Designing a helical minibinder against a YaeQ family protein

A binder for this site on a YaeQ family protein from Pseudomonadota must cover a surface made mostly of β-strands, where nonpolar side chains lie among amides, hydroxyls and carboxylates. The chemical problem is to shield the former from water without leaving the latter short of partners. All structures and outcomes here are predictions, with no experimental measurement behind them.

Target sequence: MALKATIYKATVNVADLDRNQFMDATLTLARHPSETQERMMLRLLAWIKYADERLQFSRGLSAEDEPEAWRHNDHMGIDLWIELGLPDERRIKKACTQAKEVALFTYNSRSAQIWWQQNQSKLATYNNLSIWYLDDDQLAKLSDFAARTMTLQATIQEGAIWLSDAQNNLEIHLTTWQQPA

Starting binder sequence: MDLDTTNPSPDEERVLRFYGLAIATFERLRDGHARRFWIRVFRRIREIYRQARRERAAAEAAGGR

Computed backbone of the complex, before any changes:
Amino acid sequence: MALKATIYKATVNVADLDRNQFMDATLTLARHPSETQERMMLRLLAWIKYADERLQFSRGLSAEDEPEAWRHNDHMGIDLWIELGLPDERRIKKACTQAKEVALFTYNSRSAQIWWQQNQSKLATYNNLSIWYLDDDQLAKLSDFAARTMTLQATIQEGAIWLSDAQNNLEIHLTTWQQPA
Amino acid sequence: MDLDTTNPSPDEERVLRFYGLAIATFERLRDGHARRFWIRVFRRIREIYRQARRERAAAEAAGGR
């Protein structure tokens, strides 16, 4: 059953000092009733970490064959595939075959640790795969920023992501489970 | 302030704006770890800005050949 999504707007200012990149963006996030605010905010964080003018959210949970976000090149190829959750190896293999780079953001601490233990050795063979993990405490603090209209500043340096708005600051540390070879 | 802020390019203006945002954030922080992190942020942003100025000046000089 298709239910109506709730529309969120985020104006983000990203200073990525690890990439020497400063950019502004206005993003629309459609949150379907099956998606938690935590997952939506993790999608936003993933976008910020890989910020690029051509990076777009896709149809997400409503499109089985699409990532959460992707960046296409000028030849309709996929340069970046952003995935969230704990997908099986078949889905990861598909993503790594179709895109030049894949970034997976895992969460749900207990389930993610079990998933990682079960899949780590198989996934190590993919040389275009990054795997990031965000623990439950940090995800909960990130989700507290959620509002229908958000104005956020993000500063990235030495792998840390500082997120702030008019009232709050949060220092976010993604755990690196895997990096491309 | 030691930065040369005269006649900035659009990219340089953006860096200066983010520098101002960083100052505003720093002024709200009391934690010593956070303050040390942000001092490194300031240093890095200033470095990026100065490098952009030098590269633009060098490109203008080379383009005059």

The 65-residue binder meets the target with two helices. Each variant carries one mutation and is compared with the incumbent, the best design so far.

Variant 1. Gly64Arg changes a loop residue near the binder's C-terminus that has no lasting contact with the target. Should it be adopted, the target is predicted to be held about equally tightly. The arginine finds no steady partner either, so the starting design remains the incumbent.

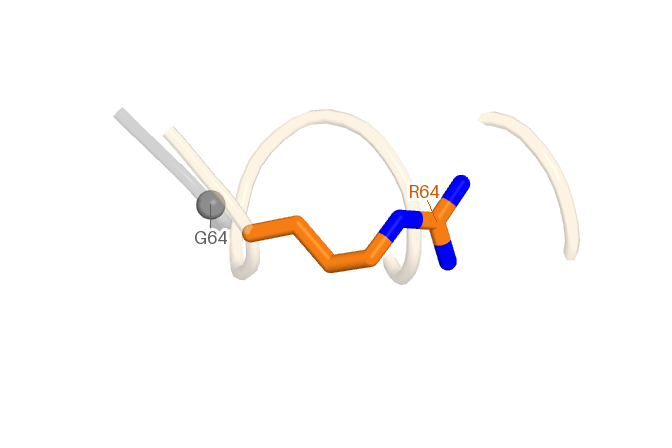
The Gly64Arg site has no target residue near enough to draw; close-ups show the old side chain in gray, the new in orange and target residues in blue. In every panel, a dashed line is a polar contact in that particular model; the discussion ignores those that don't recur across predictions.

Variant 2. Phe18Leu replaces a ring on the first helix that rests against target Asn13, Val14, Ala15, Phe22 and Asp24. The prediction places it far below the incumbent. No reliable bound arrangement emerges, suggesting that a branched hydrocarbon cannot stand in for the flat ring.

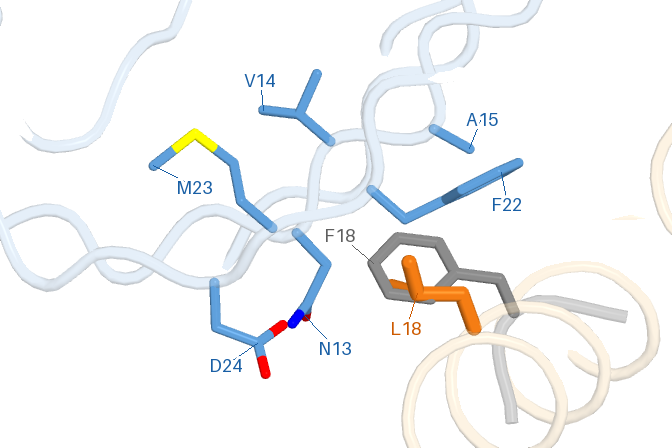
Phe18Leu is shown with target Asn13, Val14, Ala15, Phe22, Met23 and Asp24.

Variant 3. Phe18Met puts a flexible chain on that same patch of strands. Predicted affinity turns out lower. Methionine keeps target Asn13, Val14 and Phe22 and reaches Met23, but loses Ala15 and Asp24, while binder Thr25 gains a hydrogen bond to target Ser164. The chain probably adapts to the surface without covering it as a ring does.

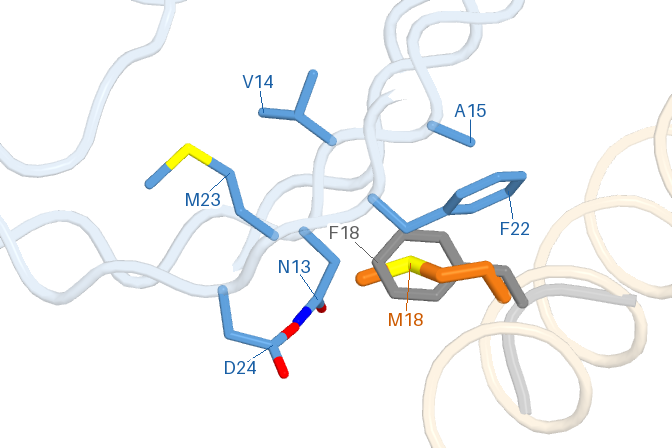
Phe18Met is shown with target residues 13–15 and 22–24.

Variant 4. Phe18Tyr adds a hydroxyl to the ring beside target Asp24. If it is applied, binding is expected to stay roughly flat. Tyrosine retains most of the packing and hydrogen-bonds to Asp24 and the backbone of target Val14 and Met23. Binder Phe37 gains a backbone hydrogen bond to target Gln157 but leaves Ala160. The new bonds may only repay the cost of stripping water from these groups, and Phe18 stays.

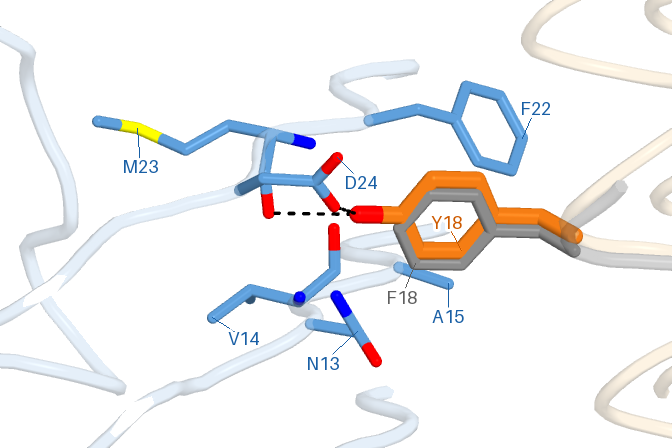
Phe18Tyr is shown among target Asn13 to Ala15 and Phe22 to Asp24.

Variant 5. Arg17Glu reverses the charge of a first-helix residue that forms a salt bridge with target Asp24. Against the incumbent, it is predicted to make a poorer binder. Glutamate has no steady contact, and neighbouring Phe18 slips from target Asn13, Val14 and Asp24 toward Thr155. Binder Arg40 adds packing against target Glu158, but this apparently cannot offset trading attraction for repulsion.

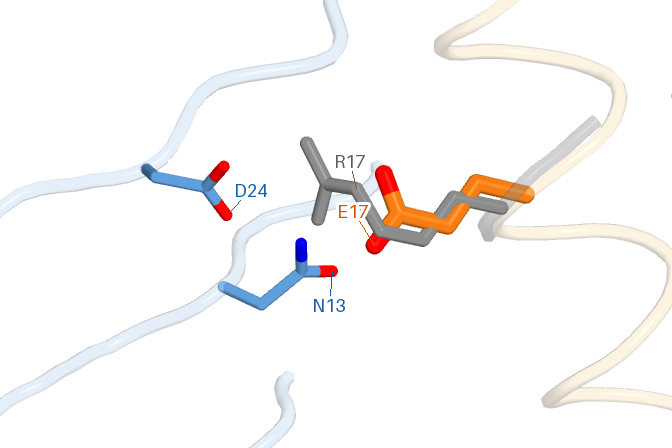
Arg17Glu is shown with target Asn13 and Asp24.

Variant 6. Phe18Asp exchanges the ring lying against target Phe22 and Asp24 for a short carboxylate. Applied to the incumbent, it strongly disfavors predicted binding. The binder cannot be placed with confidence, plausibly because aspartate gives up the packing and brings like charges together.

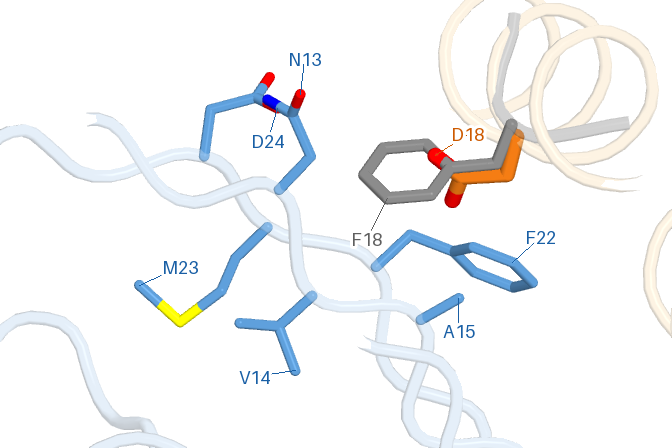
Phe18Asp is laid onto the earlier design's pose, beside target residues 13–15 and 22–24.

Variant 7. Val41Gln alters a second-helix residue that sits against target Leu17 and Thr155. Should it be adopted, the target is expected to be held far more weakly. Glutamine keeps both contacts and hydrogen-bonds to Thr155, with a backbone bond to target Gln157; binder Arg28 also bonds to the target's Ala166 backbone. However, binder Phe37 loses its packing on Gln157 and Ala160, and Trp38 loses Thr155. The longer polar chain seems to dislodge its aromatic neighbours.

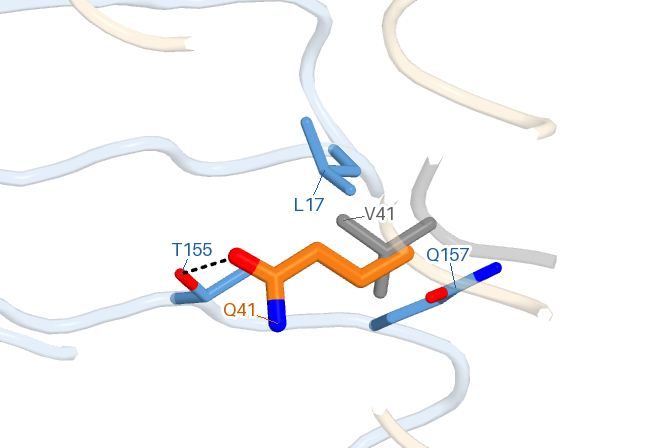
Val41Gln is shown with target Leu17, Thr155 and Gln157.

Variant 8. Arg44Tyr replaces a second-helix side chain that lies along target Leu17 and hydrogen-bonds to Asn20. The computed ranking puts it far below the incumbent. No dependable complex forms in the model. A rigid ring probably cannot reproduce arginine's pairing of a flexible stem with a polar tip.

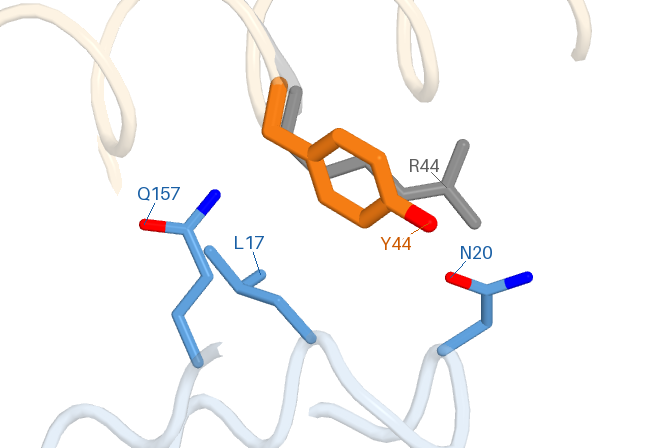
Arg44Tyr is shown with target Leu17, Asn20 and Gln157.

Variant 9. Arg44Phe offers the same partners, target Leu17 and Asn20, a wholly nonpolar ring. Predicted affinity turns out much lower, again without a trustworthy pose. Since tyrosine fares similarly, the difficulty likely lies in ring shape or the lost guanidinium group.

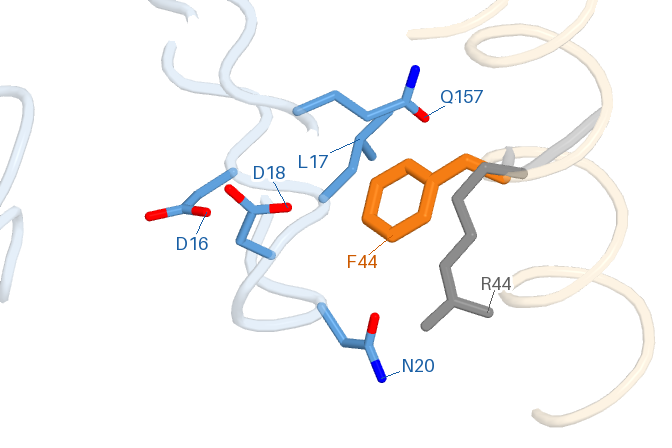
Arg44Phe is laid onto the earlier design's pose, near target Asp16, Leu17, Asp18, Asn20 and Gln157.

Variant 10. Trp38Lys removes a second-helix indole that contacts target Thr155 and Trp162. If it is applied, binding is predicted to fall sharply. The model settles on no convincing placement, and a slender, charged chain is presumably a poor cover for the target's tryptophan.

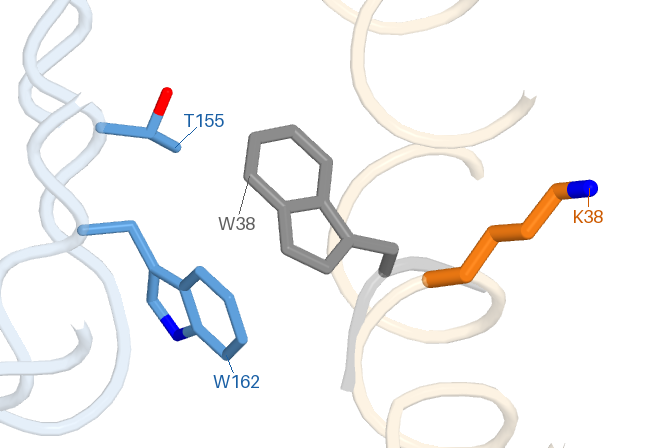
Trp38Lys is laid onto the earlier design's pose, with target Thr155 and Trp162.

Variant 11. Val15Trp enlarges a first-helix residue that touches target Phe22. Against the incumbent, it is predicted to make a far poorer binder. The bound arrangement becomes uncertain, perhaps because the space that accommodates valine cannot take an indole.

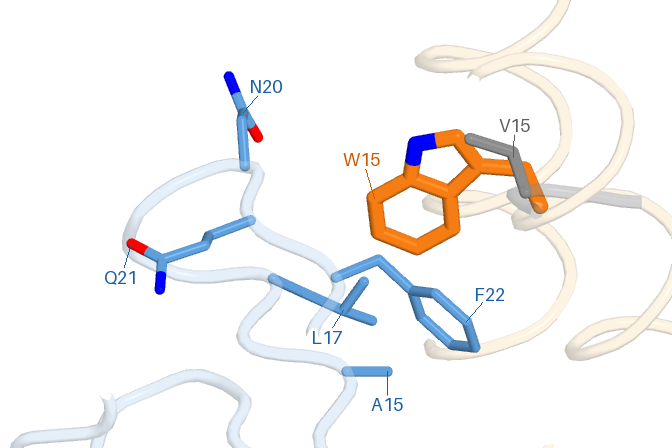
Val15Trp is shown with target Ala15, Leu17, Asn20, Gln21 and Phe22.

Variant 12. Phe18His puts a smaller, polar ring on the patch formed by target Asn13, Val14, Ala15, Phe22 and Asp24. Applied to the incumbent, it favors predicted binding and is carried forward. Histidine packs against Asn13, Val14 and Phe22 and hydrogen-bonds to Asp24. Tyrosine also bonds to Asp24 without a gain, so the advantage may lie in making that bond from a more compact ring.

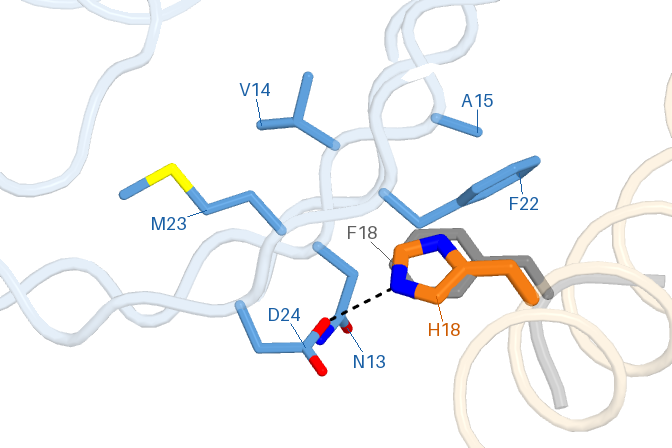
Phe18His is shown with target Asn13, Val14, Ala15, Phe22, Met23 and Asp24.

Variant 13. His18Val replaces the newly installed ring, with its packing and its bond to target Asp24, by a short branched group. Should it be adopted, the target is predicted to be held far more weakly. Valine reaches only target Ala15 and Phe22. Binder Leu21 loses target Asn13 and binder Ile45 loses Phe22, although Arg28 gains a hydrogen bond to target Asn169. Underfilling this position appears to loosen the surrounding interface, and His18 stays.

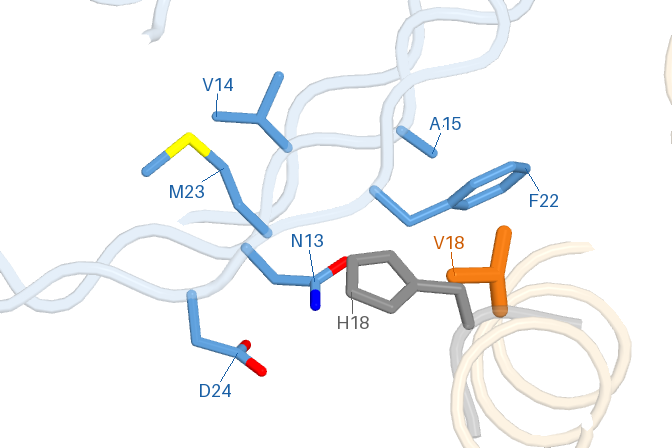
His18Val is shown with target residues 13–15 and 22–24.

Variant 14. Trp38Arg substitutes a long cation for the indole against target Thr155 and Trp162. The prediction places it below the incumbent. Arginine makes no lasting contact, though binder Phe26 now meets Trp162 and binder His33 hydrogen-bonds to target Glu171. As with lysine, a charged chain seems ill suited to this spot.

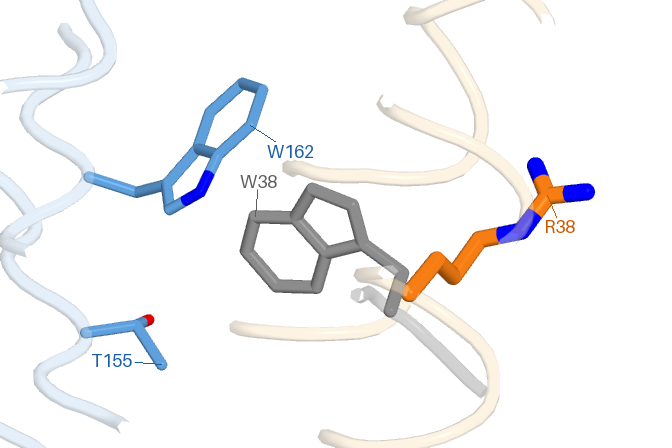
Trp38Arg is shown with target Thr155 and Trp162.

Variant 15. Trp38Phe trims the same indole, beside target Thr155 and Trp162, to a single ring. Predicted affinity turns out higher, and this variant becomes the incumbent. Phenylalanine keeps Trp162 but gives up Thr155, and the bond from binder His33 to target Glu171 appears, as it does with arginine. The contacts alone do not explain the gain; a smaller aromatic may simply seat more easily.

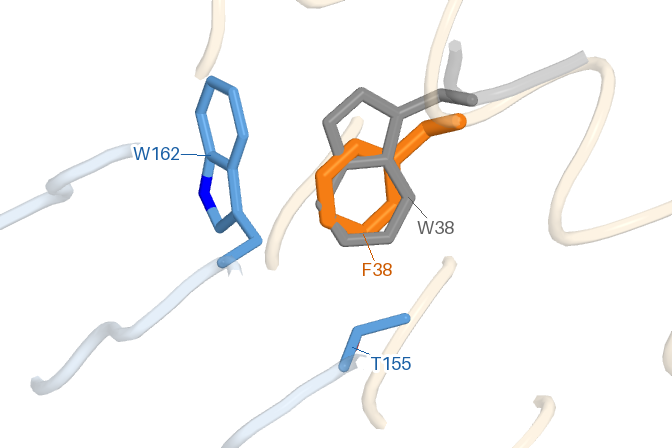
Trp38Phe is shown with target Thr155 and Trp162.

Variant 16. Arg17Asp places a short acid where arginine pairs with target Asp24. If it is applied, binding is expected to go down. Aspartate finds no steady partner, and Arg17 is retained. Both acids tried here are predicted to weaken binding, which points to charge more than length.

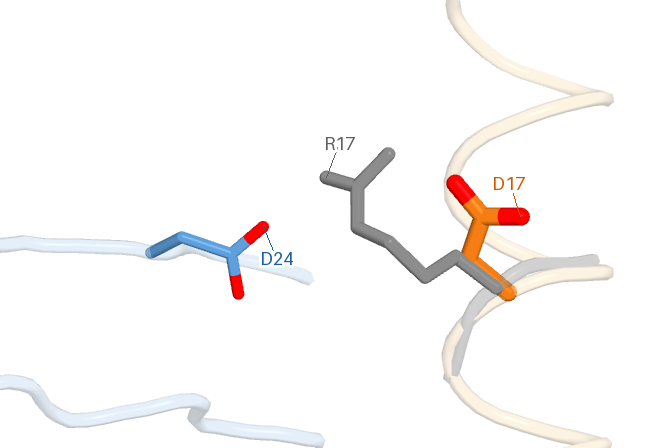
Arg17Asp is shown with target Asp24.

The best design overall is variant 15, which carries Phe18His and Trp38Phe. It is predicted to bind far better than the starting design, with a confidently modelled interface.

Final binder sequence: MDLDTTNPSPDEERVLRHYGLAIATFERLRDGHARRFFIRVFRRIREIYRQARRERAAAEAAGGR

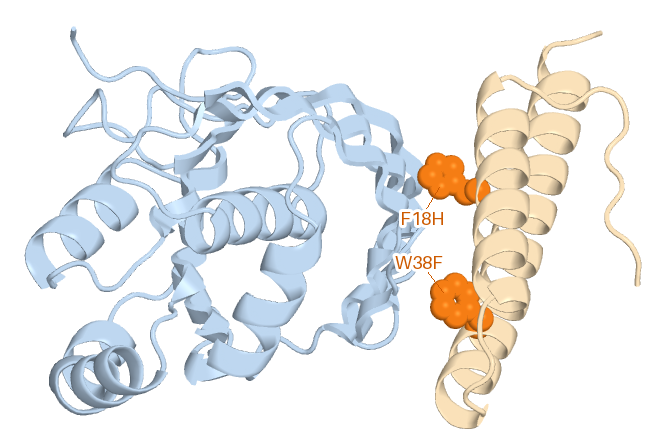
The final complex shows the target in pale blue and the binder in pale orange, with side chains that differ from the start as orange spheres.

On the first helix, the predictions favor a flat ring at position 18, best of all histidine, which covers target Asn13, Val14, Ala15 and Phe22 while bonding to Asp24. They also favor Arg17 as a salt-bridge partner for Asp24 and a small side chain such as Val15 against Phe22. On the second helix, they favor a compact aromatic at 38 against target Trp162, a small nonpolar residue at 41 against Leu17 and Thr155, and arginine at 44 spanning Leu17 and Asn20. Binder Phe37 near Trp162, Ile45 and Ile48 on Phe22, and the salt bridge from Arg40 to target Glu158 also contribute contacts, but remain untested by mutation.

The predictions argue against acids at 17 or 18, aliphatic chains at 18, great bulk at 15, cations at 38, a longer polar chain at 41 and aromatic rings at 44. Extra hydrogen bonds appear to help only where the surrounding packing is preserved, and even then they do not guarantee a gain.